Side-chain swaps in a minibinder against Acetobacter NifU

The starting design was a helical minibinder of 71 residues, modelled with its second and third helices, and the loop between them, lying against a mostly helical patch of its target. That target was the nitrogen fixation protein NifU from Acetobacter, or possibly one domain of it. All structures and binding outcomes here were computed, not measured.

Target sequence: MTHTGDVAALYDELIVGRSRQPQFNGHLENPQATGEGRNPLCGDKTRVEIGVEEYHISAVRHVTRGCAICLAAADLMAERVTGLKKAEALTVAQKFSAMLVGDESHSSSGTEETELGILTIFSPLQSHRARIRCAELPWVALKEALSHVDI

Starting binder sequence: NHHYSRRAREILREALAVAERGDDEDALFHYLDALLREAPESRQVGRIYRSYLRNGSYSEAARILREFLAN

Here is the predicted structure of the unmutated complex.
């Protein structure tokens, strides 16, 4: 059961809480691929490691240095894409980027927000365009990592 | 409780000055990120962060920052 107070409290905890105590930070023992994202203008960077099992992403970890938005975005990205096939993760990446910039050319129905799931908490970044790069950086790293695997 | 270290209060004053100018979003986020690291248990820093993200209102951020400095 959702409630306005419940949603507000959850929102506060997700971005700030994950930036303070990420759940997917660290390394995989034997990653199948890695990727990096770096923003030379502000010094933010993230490294993403992925595990692959048969046809899907079985594990994601990141090491991120950056603003609270970058840290939270990396951690929630890892949560959202674990269990997905490569094509599905890339579709989530595309829809996430479209949400951040307000590009409705990729919108086909009112259900696209459910494909993003928890990532919709970043939608306020539409009004904070300089912070969009912070949220996109982990996806740059993920796409690089995925480019090294055939799934 | 809103009692903060001397370092946190310095950062709060800088954040407030930026919010009162209302023209430098990057600086505001920079100081808010610094506060998150300096006062990791503070729900009030999360409140400022959330309020600014949702509303884009420098005056509301300044109001909340003044409240914190008064305590």
């Amino acid at each position: 059961m959702t409630h306005t107070g419940d949603v507000a409290a959850l929102y506060d905890e997700l971005i700030v809480g994950r930036s303070r105590q990420p759940q997917f930070n660290g390394h995989l023992e034997n990653p199948q691929a890695t990727g990096e994202g770096r923003n030379p203008l502000c010094g933010d960077k993230t490294r993403v490691e992925i595990g692959v099992e048969e046809y899907h992403i079985s594990a994601v970890r990141h090491v991120t240095r950056g603003c609270a938005i970058c840290l939270a975005a990396a951690d929630l990205m890892a949560e959202r894409v674990t269990g997905l096939k490569k094509a599905e993760a890339l579709t989530v990446a595309q829809k996430f980027s479209a949400m951040l910039v307000g590009d409705e050319s990729h919108s086909s129905s009112g259900t696209e927000e459910t494909e993003l799931g928890i990532l919709t908490i970043f939608s306020p970044l539409q009004s904070h365009r300089a912070r969009i790069r912070c949220a996109e950086l982990p996806w740059v790293a993920l796409k690089e990592a995925l480019s090294h695997v055939d799934i | 409780n809103h009692h903060y270290s001397r370092r946190a209060r310095e950062i709060l004053r800088e954040a407030l000055a930026v919010a009162e100018r209302g023209d430098d979003e990057d600086a505001l986020f920079h100081y808010l990120d610094a506060l998150l690291r300096e006062a990791p248990e503070s729900r009030q820093v999360g409140r400022i962060y959330r309020s600014y993200l949702r509303n884009g209102s420098y005056s509301e951020a300044a109001r909340i920052l003044r409240e914190f400095l008064a305590n």

From the binder's second helix, Glu25, Asp26 and Phe29 reached the target's His128 and Arg131, while Asp33 met Cys67 and Ala68. The binder's loop offered backbone hydrogen bonds to the target's Arg20, and its third helix ran from the target's Asp12 and Val16 across to His128. Each round made one swap in the working design, meaning the best design so far.

Round one put tyrosine in place of Leu36, in the binder's second helix. As long as this swap was included, the binder was predicted to fall far behind the working design. Leucine had only grazed the target's Val16, Arg20 and Ala68, and with tyrosine no reliable complex emerged. Perhaps a large, rigid ring did not fit there.

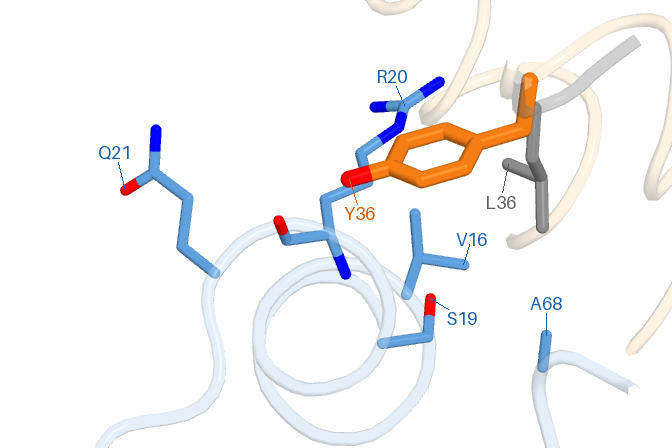
Tyrosine (orange) in place of Leu36 (gray), laid onto the earlier pose, with target residues including Val16, Arg20 and Ala68 in blue. Throughout, dashed lines are the polar contacts of just the one model drawn; only those that persist from model to model count as bonds in the text.

Round two put alanine in place of Leu53, in the third helix. Predicted affinity went down sharply. Leucine had rested against the target's His128 and hydrogen-bonded to it through the backbone, whereas the alanine variant could not be placed with confidence. Alanine has the same backbone, so the likely cost was the lost hydrophobic bulk.

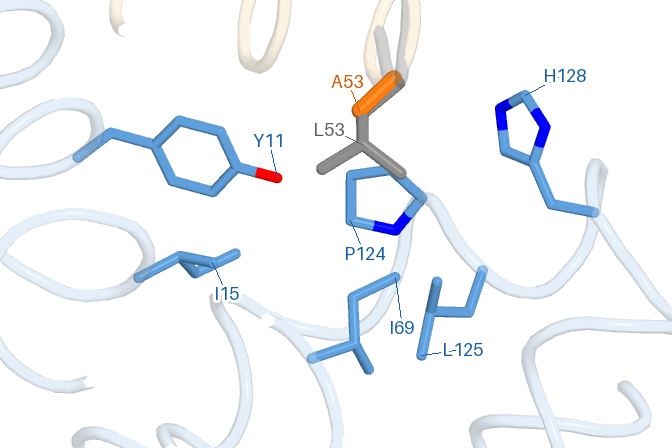
Alanine in place of Leu53, laid onto the earlier pose, near the target's Ile15, Ile69, Leu125 and His128.

Round three put phenylalanine in place of Leu53, and in the model this swap strongly favored binding. The ring kept the contacts with the target's His128 and also reached Ile15, Ile69, Pro124 and Leu125, apparently filling a hydrophobic hollow that leucine had left open. Elsewhere, the binder's Asp26 gained a backbone hydrogen bond to the target's Arg131, and the binder's Arg54 a salt bridge to the target's Asp12. Phe53 was carried forward.

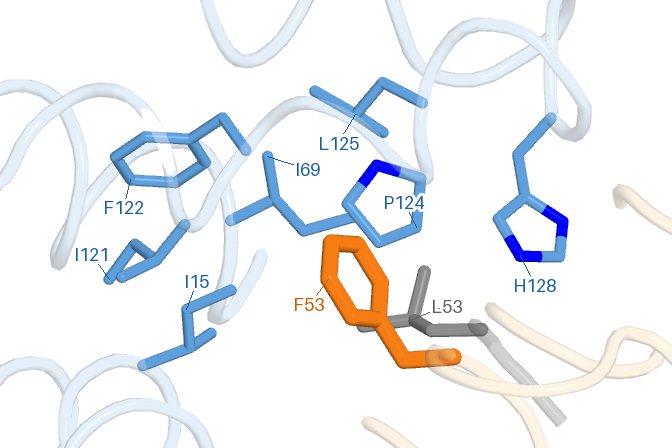
Phenylalanine in place of Leu53, among the target's Ile15, Ile69, Pro124, Leu125 and His128.

In round four, the binder with tryptophan in place of Phe29 was a much weaker predicted hit than the working design. Either ring, projecting from the second helix, lay against the target's Ile69, His128 and Arg131. The binder's Tyr52 gained a backbone hydrogen bond to His128, but its Asp26 lost the one to Arg131, and Phe53 stopped packing against His128. The larger ring may have nudged its neighbors out of position.

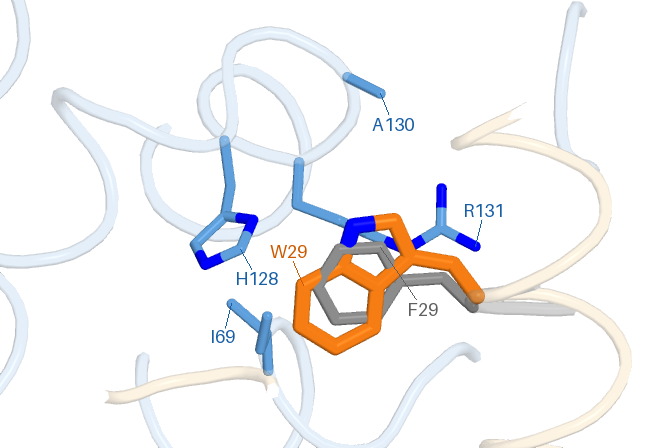
Tryptophan in place of Phe29, beside the target's Ile69, His128 and Arg131.

Round five assessed lysine in place of Ala39, in the loop, and the binder was computed to do far worse than the working design. Alanine's backbone had hydrogen-bonded to the target's Arg20, and the lysine variant had no dependable pose. A positive charge so near an arginine could have been repelled.

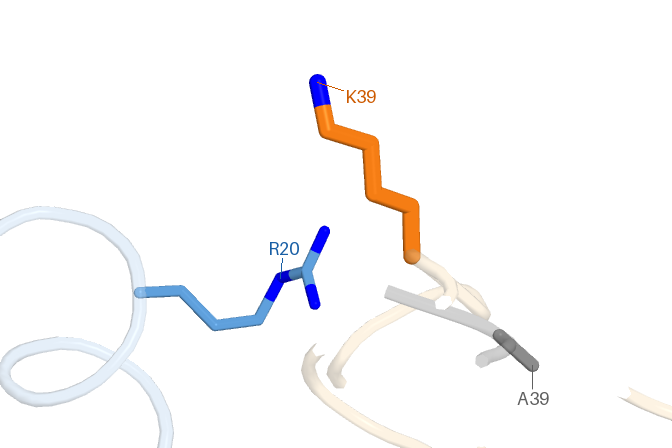
Lysine in place of Ala39, near the target's Arg20.

Round six put glutamate in place of Ser42, in the same loop. With this swap included, the binder was expected to underperform the working design badly. Serine had also made a backbone hydrogen bond to the target's Arg20, and the variant's placement was uncertain. An acid beside an arginine looks attractive, but this contact probably depended more on the loop's shape than on its charge.

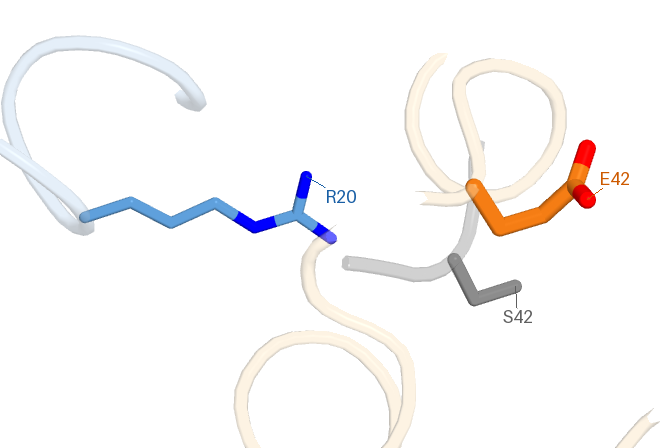
Glutamate in place of Ser42, near the target's Arg20.

Round seven put serine in place of Phe53, and predicted affinity fell steeply. The ring had nestled among the target's Ile15, Ile69, Pro124, Leu125 and His128, while serine gave no convincing complex. As with alanine, the side chain was presumably too small for the hollow, and its hydroxyl would be poorly suited to such oily surroundings.

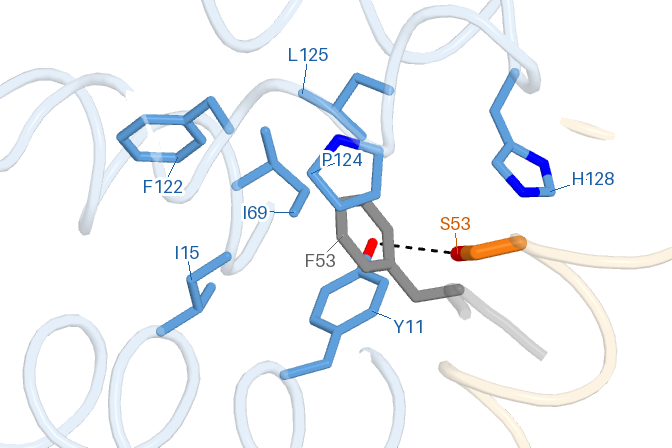
Serine in place of Phe53, among the target's Ile15, Ile69, Pro124, Leu125 and His128.

In round eight, methionine in place of Tyr49, within the third helix, strongly disfavored modelled binding. Tyrosine had covered the target's Val16 and Ala68, and with methionine the model could not settle on an arrangement. A flexible chain, though hydrophobic, may have been a poor substitute for a broad, flat ring.

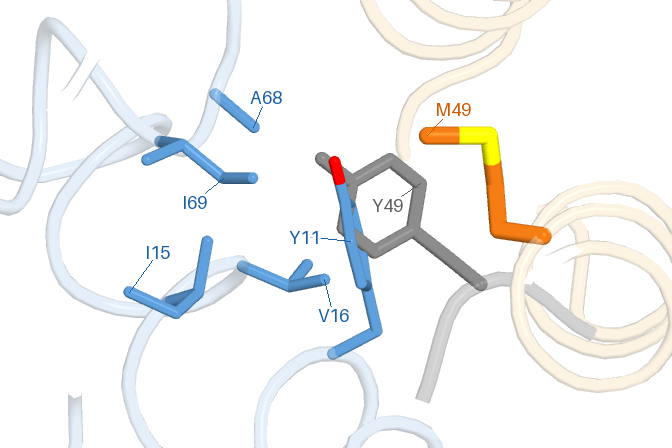
Methionine in place of Tyr49, near the target's Ile15, Val16, Ala68 and Ile69.

In round nine, the binder with lysine in place of Arg50, also in the third helix, was a far weaker predicted hit than the working design. Arginine had lain against the target's Asp12 and Glu13. Lysine kept the positive charge yet yielded no trustworthy pose, and the contacts did not explain so large a loss.

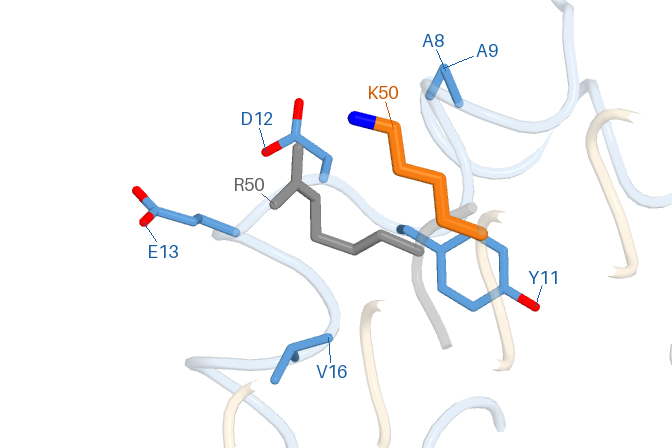
Lysine in place of Arg50, near the target's Tyr11, Asp12 and Glu13.

Round ten assessed tyrosine in place of Gly46, and the binder's predicted performance was far below that of the working design. This third-helix glycine had just brushed the target's Val16 and Arg20, and the variant could not be positioned reliably. Having no side chain there may have been what let the helix lie close.

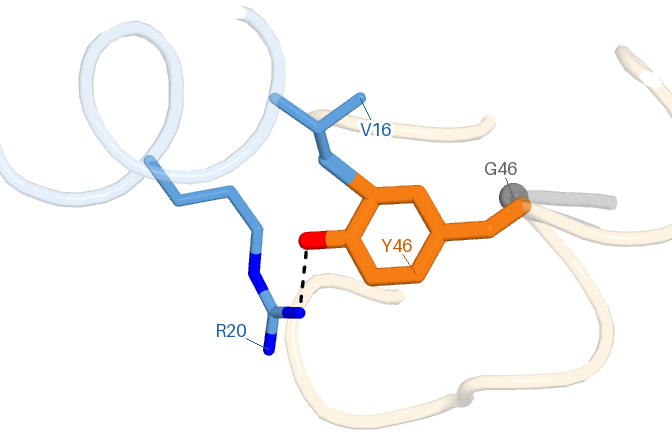
Tyrosine in place of Gly46, beside the target's Val16 and Arg20.

Round eleven put alanine in place of Arg50. As long as this swap was included, the binder was predicted to outbind the working design by a wide margin. Where arginine had met the target's Asp12 and Glu13, alanine sat against Tyr11 and Asp12. The binder's Tyr49 now reached the target's Ile15, and Phe53 reached the target's Tyr11 and Phe122, although it no longer packed against His128 and the binder's Arg54 lost its salt bridge. A short side chain seemingly allowed closer hydrophobic packing than either arginine or lysine did. Ala50 joined Phe53 in the working design.

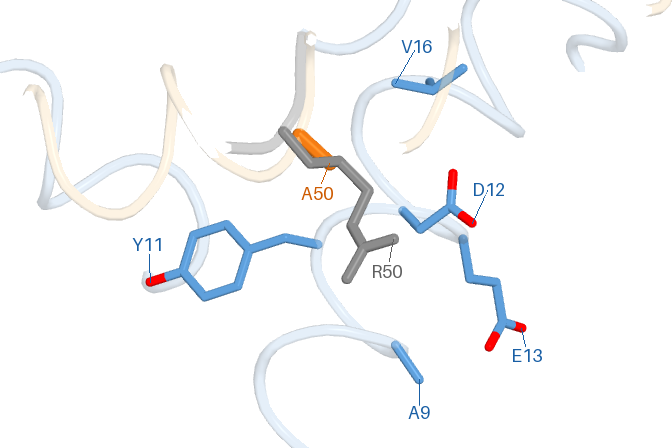
Alanine in place of Arg50, near the target's Tyr11, Asp12 and Glu13.

Round twelve put glutamate in place of Ser42 again, now alongside Ala50. Predicted affinity went down. Serine's backbone hydrogen bond to the target's Arg20 disappeared, and glutamate only skimmed that residue, forming no salt bridge. The binder's Leu36 picked up a backbone hydrogen bond to Arg20, which apparently did not make up the difference.

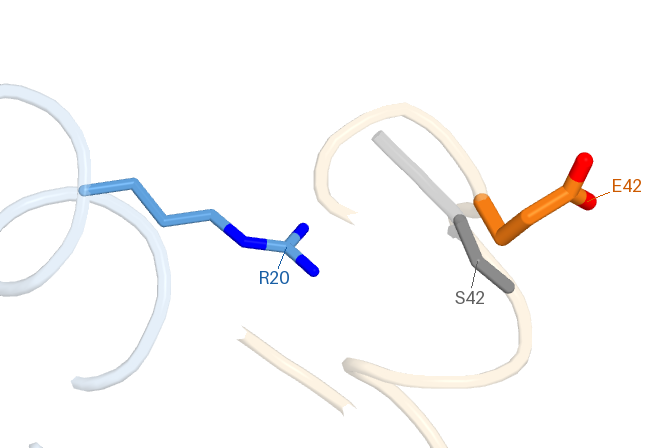
Glutamate in place of Ser42, shown with the target's Arg20.

In round thirteen, valine in place of Asp33, within the second helix, weighed heavily against predicted binding. Aspartate had touched the target's Cys67, hydrogen-bonded to the backbone of Ala68 and formed a salt bridge with Arg131. The variant had no credible pose. Valine can make neither polar interaction and is less comfortable in a helix, and either fact could have mattered.

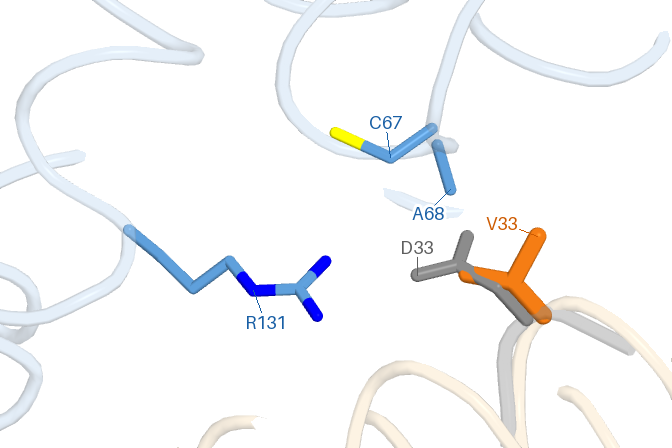
Valine in place of Asp33, laid onto the earlier pose, near the target's Cys67, Ala68 and Arg131.

In round fourteen, the binder with lysine in place of Arg54, in the third helix, was predicted to be a comparable hit to the working design. Arginine had leaned on the target's Tyr11, whereas lysine turned to Asp12 and formed a salt bridge. The binder's Phe53 regained its packing against His128, but Tyr49 drew away from the target's Ile15, and Ala50 from Tyr11 and Asp12. Gains and losses seemed to cancel, and Arg54 stayed.

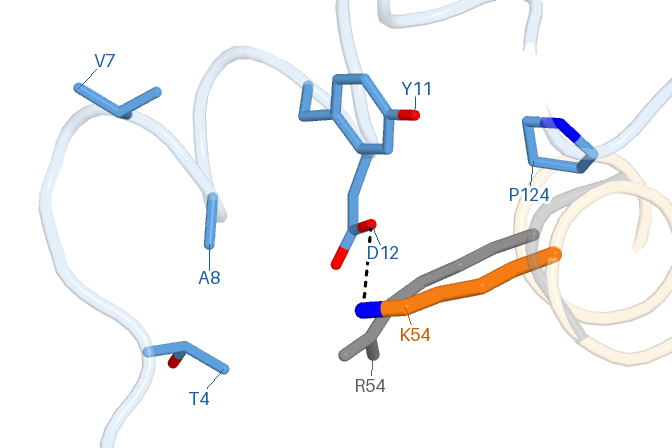
Lysine in place of Arg54, near the target's Val7, Tyr11 and Asp12.

Round fifteen assessed leucine in place of Phe29, and in the model the binder greatly underperformed the working design. Phenylalanine had spanned the target's Ile69, His128 and Arg131, while leucine left the complex poorly defined. Together with the tryptophan result, this suggested a site that needed a flat ring of about phenylalanine's size.

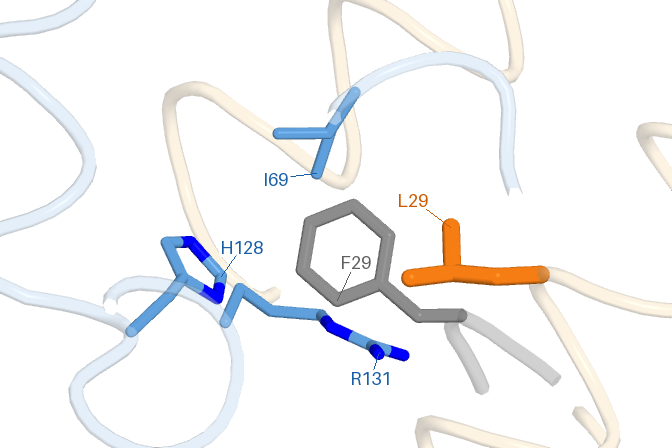
Leucine in place of Phe29, beside the target's Ile69, His128 and Arg131.

Round sixteen put aspartate in place of Glu25, in the second helix. With this swap included, the binder was expected to outbind the working design. Both acids touched the target's His128 and hydrogen-bonded to it, so the contacts did not account for the gain. Possibly the shorter side chain gave up less freedom in making the same bond. Asp25 was carried forward.

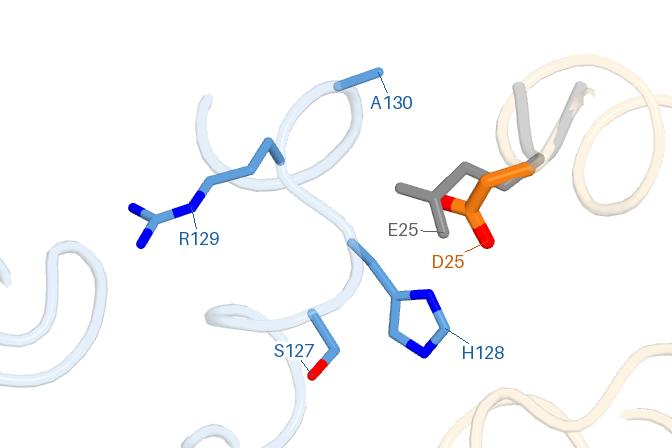
Aspartate in place of Glu25, near the target's Ser127, His128 and Arg129.

Round seventeen put glutamate in place of Tyr52, in the third helix, and predicted affinity dropped. Tyrosine had pressed against the target's His128, which glutamate scarcely reached, and the binder's Phe29 lost touch with the target's Ile69. The tyrosine ring probably both covered the histidine and supported the packing nearby.

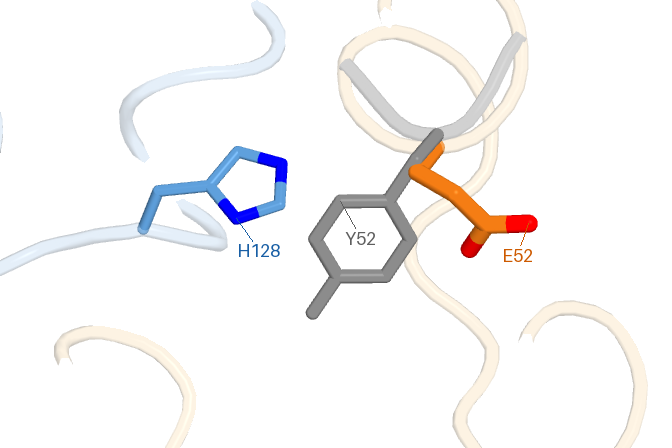
Glutamate in place of Tyr52, beside the target's His128.

In round eighteen, tryptophan in place of Arg54 had an essentially neutral influence on modelled binding. In this setting both side chains lay against the target's Val7 and Tyr11, though with tryptophan the binder's Tyr49 lost contact with the target's Ile15. The position appeared to tolerate quite different large side chains, and Arg54 was kept.

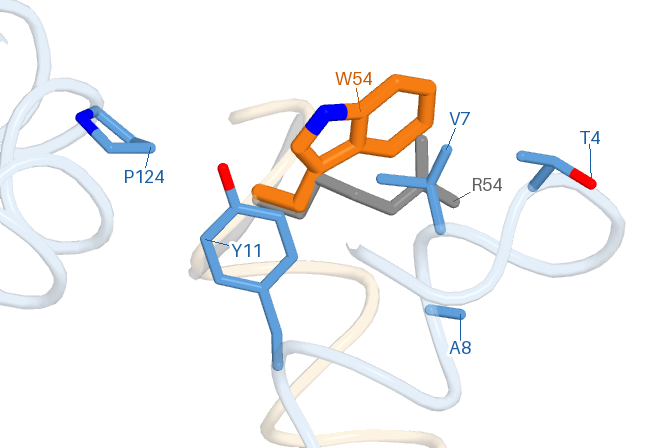
Tryptophan in place of Arg54, near the target's Val7 and Tyr11.

The best design overall carried aspartate in place of Glu25, alanine in place of Arg50 and phenylalanine in place of Leu53. It was predicted to bind far better than the starting design, and its interface was modelled with confidence.

Final binder sequence: NHHYSRRAREILREALAVAERGDDDDALFHYLDALLREAPESRQVGRIYASYFRNGSYSEAARILREFLAN

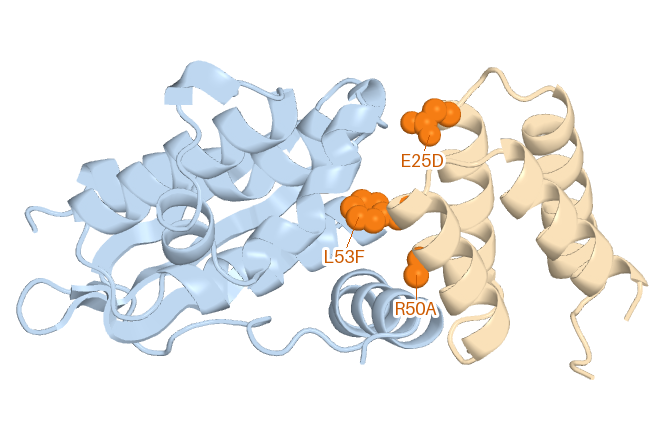
The whole final complex, with the target pale blue, the binder pale orange and the side chains that differ from the start as orange spheres.

Against this target, the predictions favored close hydrophobic packing along the binder's third helix. That meant phenylalanine at 53, in the hollow lined by the target's Tyr11, Ile15, Ile69, Phe122, Pro124 and Leu125, with a small alanine at 50 and tyrosine rings at 49 and 52. Position 54 was forgiving, accepting arginine, lysine or tryptophan. On the second helix they favored phenylalanine at 29, a short acid at 25 for the target's His128, and aspartate at 33 for its Ala68 backbone and Arg131. The binder's Asp26 also paired with Arg131, though it was never varied, and the loop backbone at 39, 40 and 42 held the target's Arg20.

The predictions argued against a small side chain at 53, a long basic one at 50, tryptophan or leucine at 29, and giving up the acid at 33 or the rings at 49 and 52. They also disfavored lysine at 39, glutamate at 42 and tyrosine at 36 or 46, where the binder seemed best served by uncharged side chains that left room for the target's Arg20 to meet its backbone.